The starting design is a 65-residue minibinder that lays its single strand between two strands of the target, the small ribosomal subunit protein uS9c from Euglena, and pairs with both through backbone hydrogen bonds. Its two helices cover nearby side chains. All structures and binding outcomes here are predicted, not measured.

Target: MKLNSIEVIGKRKSSIAKIILFLPKDGGGEILINGEKAFNYLQNNLRTLKVVCSPFELLNINNYKVHAYVKGGGLSGQADAIKLAISKSLSVFIEKEDKKKLKVNGFLTRNSLCKERRKYGLKKARKAPQFSKR

Starting design: DEEEELTEEERAFVAAIRARVRELMAEYGLDIDDYWVAVMYDADTDRAEFLEELEDAIKELAAQQ

Predicted complex (target, then binder):
Amino acid sequence: MKLNSIEVIGKRKSSIAKIILFLPKDGGGEILINGEKAFNYLQNNLRTLKVVCSPFELLNINNYKVHAYVKGGGLSGQADAIKLAISKSLSVFIEKEDKKKLKVNGFLTRNSLCKERRKYGLKKARKAPQFSKR
Amino acid sequence: DEEEELTEEERAFVAAIRARVRELMAEYGLDIDDYWVAVMYDADTDRAEFLEELEDAIKELAAQQ
Repeated sequence: MKLNSIEVIGKRKSSIAKIILFLPKDGGGEILINGEKAFNYLQNNLRTLKVVCSPFELLNINNYKVHAYVKGGGLSGQADAIKLAISKSLSVFIEKEDKKKLKVNGFLTRNSLCKERRKYGLKKARKAPQFSKR
Repeated sequence: DEEEELTEEERAFVAAIRARVRELMAEYGLDIDDYWVAVMYDADTDRAEFLEELEDAIKELAAQQ
């Protein structure tokens, strides 16, 4: 029997989402937001739905059940808050390798610097130093 | 962000949530060893409302069996 199968993540003033997340041994992935299926709640916007699902997609987790409750802000902001809450909740159970994936991809920080900064500079023309060091 | 030390009242609520999850899963015949359960709340959470939401979530989970 695992003594820490249930983890409660204490309150945070900066969070606008409450979640209850289950990781059953078998089951389909589903997210409910404020009592509705996530797709319906997010007004059939697949881009926003992908934001909410992205932590599970990153870690290739398919057996989950999430109940999320949100207030305030727009739907995009709410989706970001749910993504953050899911990522933090997953981080308490997953292996160090998967936790590192969440961290380096910016899933564990609110609106911090994103690993997609390379898009700002466009594709680099030539970067060819293959020497190990100077 | 940073995680602050919980007050005694907040620790009591955390304990209440943990106990309630364990109680409800047993009541609905769910084996806790088959699950990982994470619960996240915030400073503006209405505690009574959240405990009701918690029960509804576990009840719905059990209905999938």

The binder's strand, Tyr35 to Tyr41, runs between target residues Ser5 to Ile9 and Ile19 to Leu23. Its first helix rests on target Ile6 and Val8, and its second on target Lys18, Ile20, Phe22 and His67. Each mutant is made from the parent, the best design so far.

The E3Y/D33V/A38Y/A57N mutant is predicted to be a far worse binder than the parent. It has no reliable pose. In the parent, Ala38 sits against target Ser89 and Phe93, and Ala57 against target Ile20, Phe22 and His67. Larger side chains may not fit there, though no swap is tested alone.

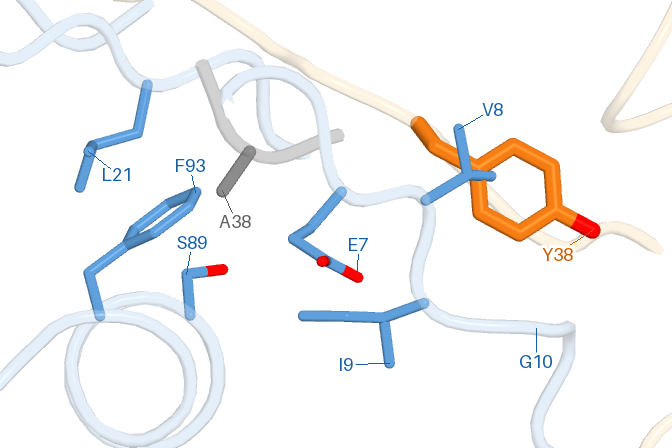
A38Y overlaid on the parent's pose near target Leu21, Ser89 and Phe93, with the old side chain gray, the new one orange and target residues blue. Throughout, dashed lines are the polar contacts of just the one model drawn; the description keeps to bonds found in a majority of the models.

With M40P/Y41E/T45N/E53A, predicted binding weakens sharply. No dependable placement emerges. Proline lacks the amide hydrogen used in strand pairing, which may disrupt the backbone link from Met40 to target Ile19. The swaps also remove the Tyr41 ring from beside target Val8 and the Glu53 salt bridge to target Lys18.

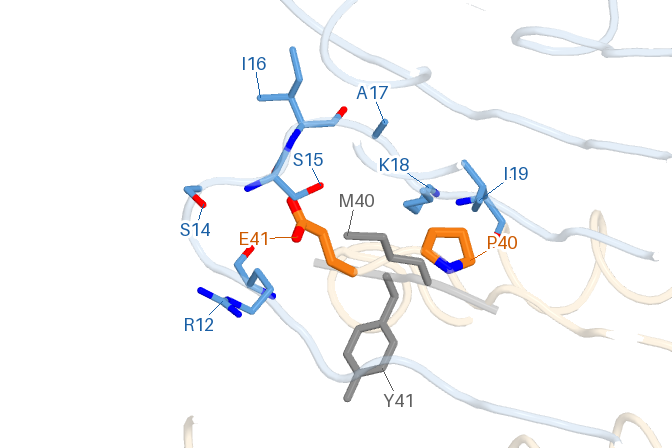
Y41E and M40P overlaid on the parent's pose near target Ile16, Lys18 and Ile19.

Following V37I/M40A, the binder is expected to bind more tightly, and this mutant becomes the parent. Both strand positions keep their backbone bonds. Ile37 meets target Ile6 and Phe22 as valine did, perhaps filling the space better with its extra carbon. Ala40 gives up methionine's contacts with target Ile9 and Ala85, so the contacts alone do not explain the gain.

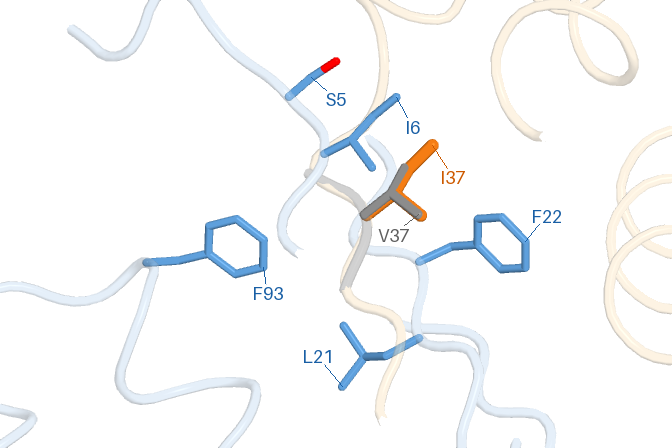
V37I beside target Ile6 and Phe22.

With W36V/I37F/A40Y/E53M present, the binder's modelled hold loosens greatly. The pose shifts: Phe37 lies on target Ile20 and Phe22 without the backbone bonds to target Ser5 and Glu7, and the first helix loses contacts with target Ile6 and Val8. Tyr40 reaches target Ala85 and Lys88, while Met53 cannot form the salt bridge. The new rings may pry the strand out of place.

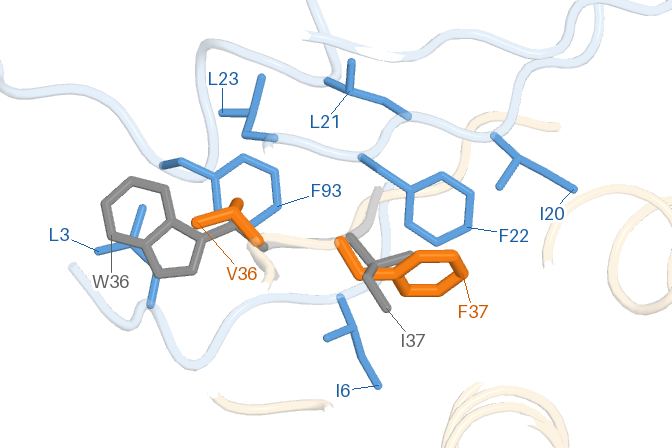
W36V and I37F among target Ile20, Phe22, Leu23 and Phe93.

When it comes to Y35D/W36L/E49L/L61N, computed binding gets much worse. The binder's position becomes uncertain. In the parent, Tyr35 covers target Pro24, Leu61 touches target Phe22, and Glu49 pairs with target Lys18. Polar replacements probably suit the two nonpolar contacts poorly, and leucine cannot supply the charge.

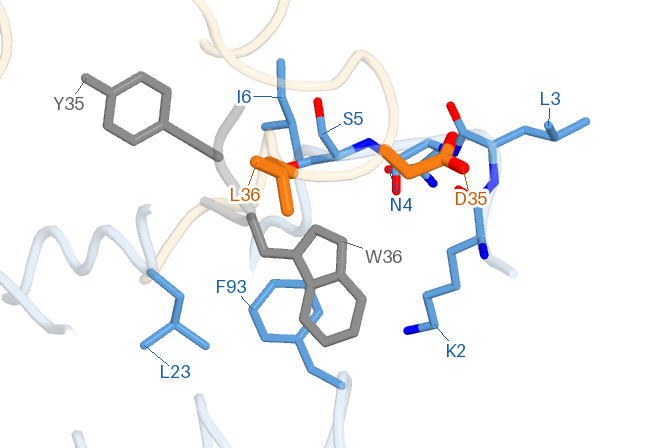
W36L and Y35D overlaid on the parent's pose near target Ser5, Leu23 and Phe93.

Predicted binding under A38N/D42Y/D44H/E60F is severely impaired. There is no trustworthy pose to inspect. Ala38 is again enlarged, and the loop loses Asp42 and Asp44, which hydrogen-bond to the target's Ile16 backbone and Ser14 respectively. Either change could contribute.

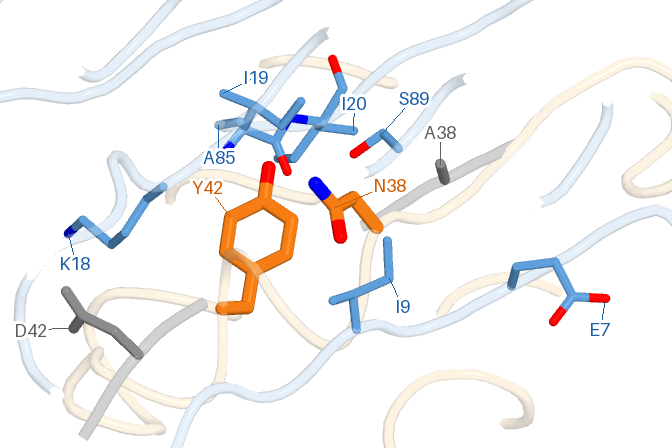
A38N and D42Y overlaid on the parent's pose near target Ile9, Lys18 and Ser89.

The M25F/D33E/F50M/E60Y mutant is a better predicted binder than the parent and replaces it. In the first helix, Phe25 reaches target Phe22, where methionine made no lasting contact. In the second, Tyr60 keeps the contact with target His67, adds target Leu32 and hydrogen-bonds to target Glu30, an acid the old glutamate may have repelled. Glu33 touches target Asn4, and Met50 keeps phenylalanine's partners. The new rings are plausible contributors, and the gain comes despite a lost bond from Gln64 to target Lys65.

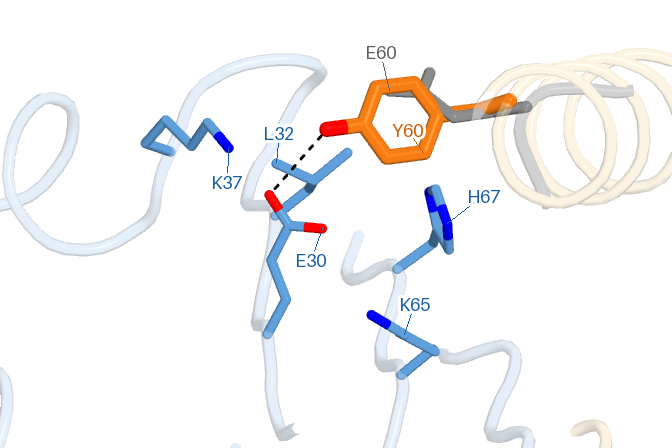
E60Y beside target Glu30, Leu32 and His67.

With R18I/I37H/E49D, modelled binding weakens greatly. No clear arrangement is found. Histidine puts a polar ring where Ile37 meets the nonpolar target Ile6 and Phe22. Isoleucine cannot reproduce the Arg18 side-chain bond to the target's Ile6 backbone, and the shorter Asp49 may fall short of target Lys18 and Lys71.

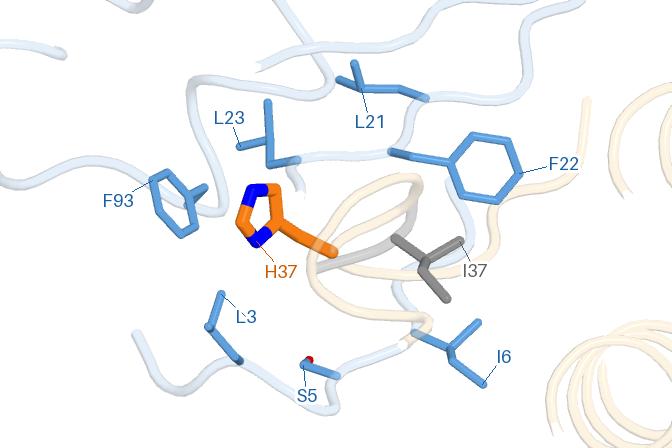
I37H overlaid on the parent's pose near target Ile6 and Phe22.

Following E10F/Y41F/L54Y, the binder is predicted to bind far less tightly. Phe10 trades a salt bridge with target Lys11 for contact with target Val8. Phe41 moves from target Val8 and Gly10 to Ile6 and Lys18, losing its backbone bond to target Lys11. Tyr54 still touches target Ile20, but binder Met50 and Ala57 no longer do, which suggests crowding.

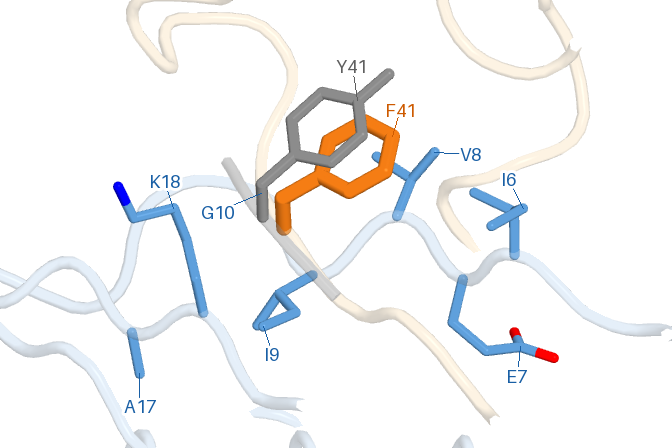
Y41F among target Ile6, Val8, Gly10 and Lys18.

Once V21I/Y35L/L54F/Y60K is present, the expected hold on the target loosens drastically. The complex cannot be placed with confidence. Another ring replaces Leu54 over target Ile20, while the tyrosines facing target Pro24 and Glu30 both go. Lysine might pair with that glutamate, but it does not rescue this combination.

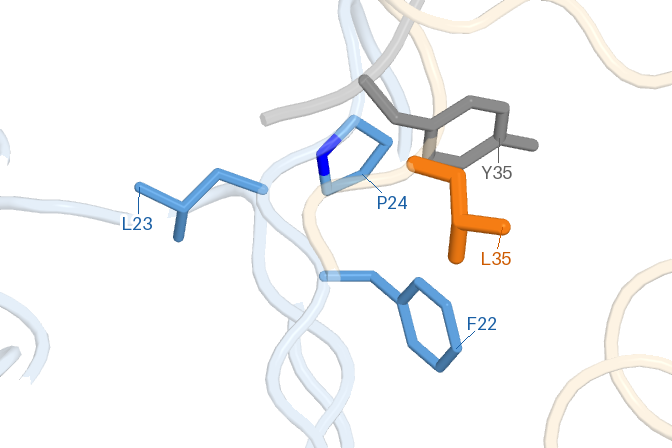
Y35L overlaid on the parent's pose near target Phe22, Leu23 and Pro24.

As for I17L/Y60L/L61W, predicted binding gets far worse. The pose is unresolved. Leucine cannot make the Tyr60 hydrogen bond to target Glu30, and tryptophan may be too large for the Leu61 site against target Phe22 and Lys65. Reshaping Ile17, which rests on target Val8, could also matter.

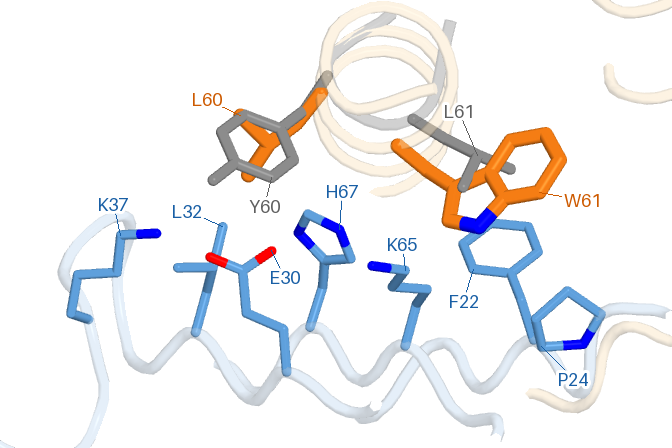
Y60L and L61W overlaid on the parent's pose near target Phe22, Glu30, Lys65 and His67.

Computed binding under I17W/R18Y/I37Y is heavily impaired. The mutant finds no convincing seat. All three original side chains gather around target Ile6 and Val8, where bulky aromatics probably obstruct the close approach that strand pairing needs.

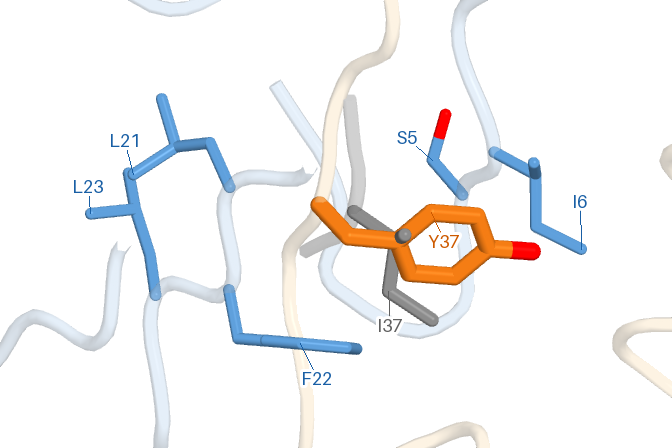
I37Y overlaid on the parent's pose near target Ser5, Ile6 and Phe22.

The A40E/Y41V/E53R/Q64V mutant is modelled as a much worse binder than the parent. Its placement is unreliable. Arg53 would put a positive charge beside target Lys18 in place of a salt bridge, and Glu40 brings charge into the paired strand. The valines remove the ring on target Val8 and Gly10 and the Gln64 bond to target Glu30.

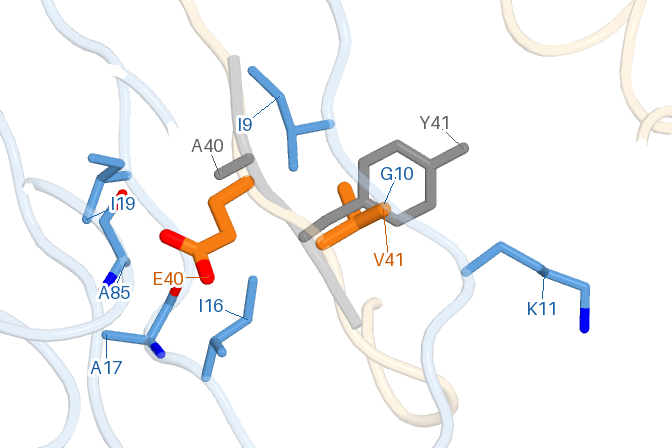
A40E and Y41V overlaid on the parent's pose near target Ile9, Gly10, Ile19 and Ala85.

With E33L/A43V/E53D, predicted binding weakens steeply. Asp53 keeps the salt bridge to target Lys18, but the binder shifts. Leu33 makes a backbone bond to target Lys2, Ile17 slides from target Val8 to Ile6, and Arg18 loses its bond to the target backbone. Val43 only grazes the target, and which swap drives the movement is unclear.

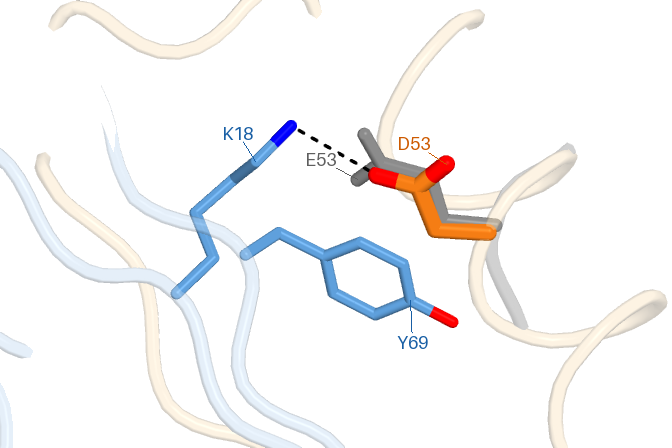
E53D beside target Lys18 and Tyr69, with the parent overlaid on the mutant's pose.

Following D1T/Y35T, the binder is expected to bind much less tightly. No firm pose remains. In the parent, Asp1 forms a salt bridge with target Lys88, while Tyr35 covers target Pro24 and pairs with the backbone of target Asn4. Threonine offers neither the charge nor the broad ring, and either loss may count.

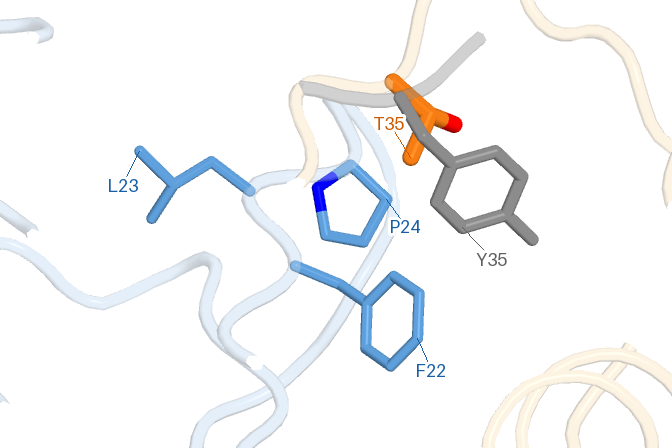
Y35T near target Phe22, Leu23 and Pro24.

With W36L/D42P/L54I present, the predicted hold tightens, and these swaps are kept. Leu36 retains the backbone bond to target Leu23 and contacts with target Leu23 and Phe93, while shedding tryptophan's other partners. Pro42 meets target Lys18 and may stiffen the loop after the strand, and Ile54 stays on target Ile20. Binder Asp34 loses its bond to target Lys25, so broader contact does not explain the gain. W36L also appeared in a far weaker mutant, which shows how a grouped result can hide an acceptable swap.

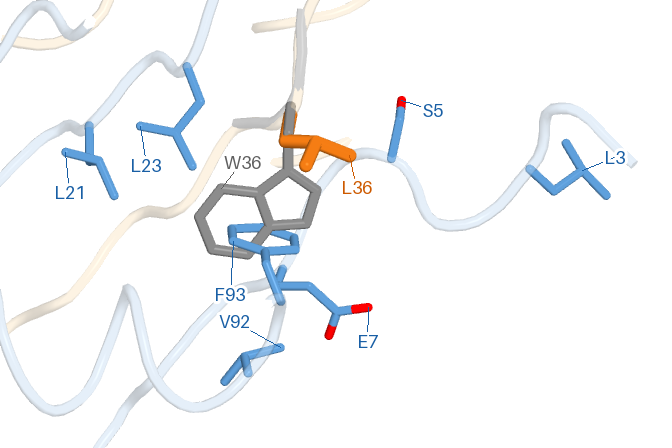
W36L among target Leu21, Leu23, Val92 and Phe93.

The best design carries M25F/D33E/W36L/V37I/M40A/D42P/F50M/L54I/E60Y. It has a confidently modelled interface and is predicted to bind far better than the start.

Final design: DEEEELTEEERAFVAAIRARVRELFAEYGLDIEDYLIAVAYPADTDRAEMLEEIEDAIKYLAAQQ

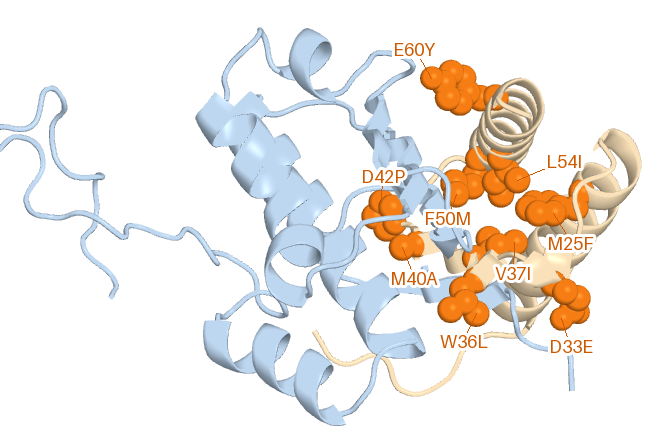
The final complex, with the target pale blue, the binder pale orange and side chains that differ from the start as orange spheres.

For this target, the predictions favor a binder strand paired along both edges, with modest nonpolar side chains in its middle: leucine at 36, isoleucine at 37, valine at 39 and alanine at 38 and 40. Tyrosines at 35 and 41 cap its ends, and every mutant replacing either is predicted to be far worse. Because swaps came in groups, preferences at single positions are inferences.

Around the strand, the favored design covers target Ile6 and Val8 with its first helix, target Phe22 with Phe25, Ile58 and Leu61, and target Ile20 with Met50, Ile54 and Ala57. Glutamates at 49 and 53 face target Lys18, and Tyr60 offers a hydroxyl to target Glu30. The predictions argue against rings at binder positions 37 and 54, enlarging Ala38, proline or acidic residues within the strand, and giving up Glu53 or Tyr60.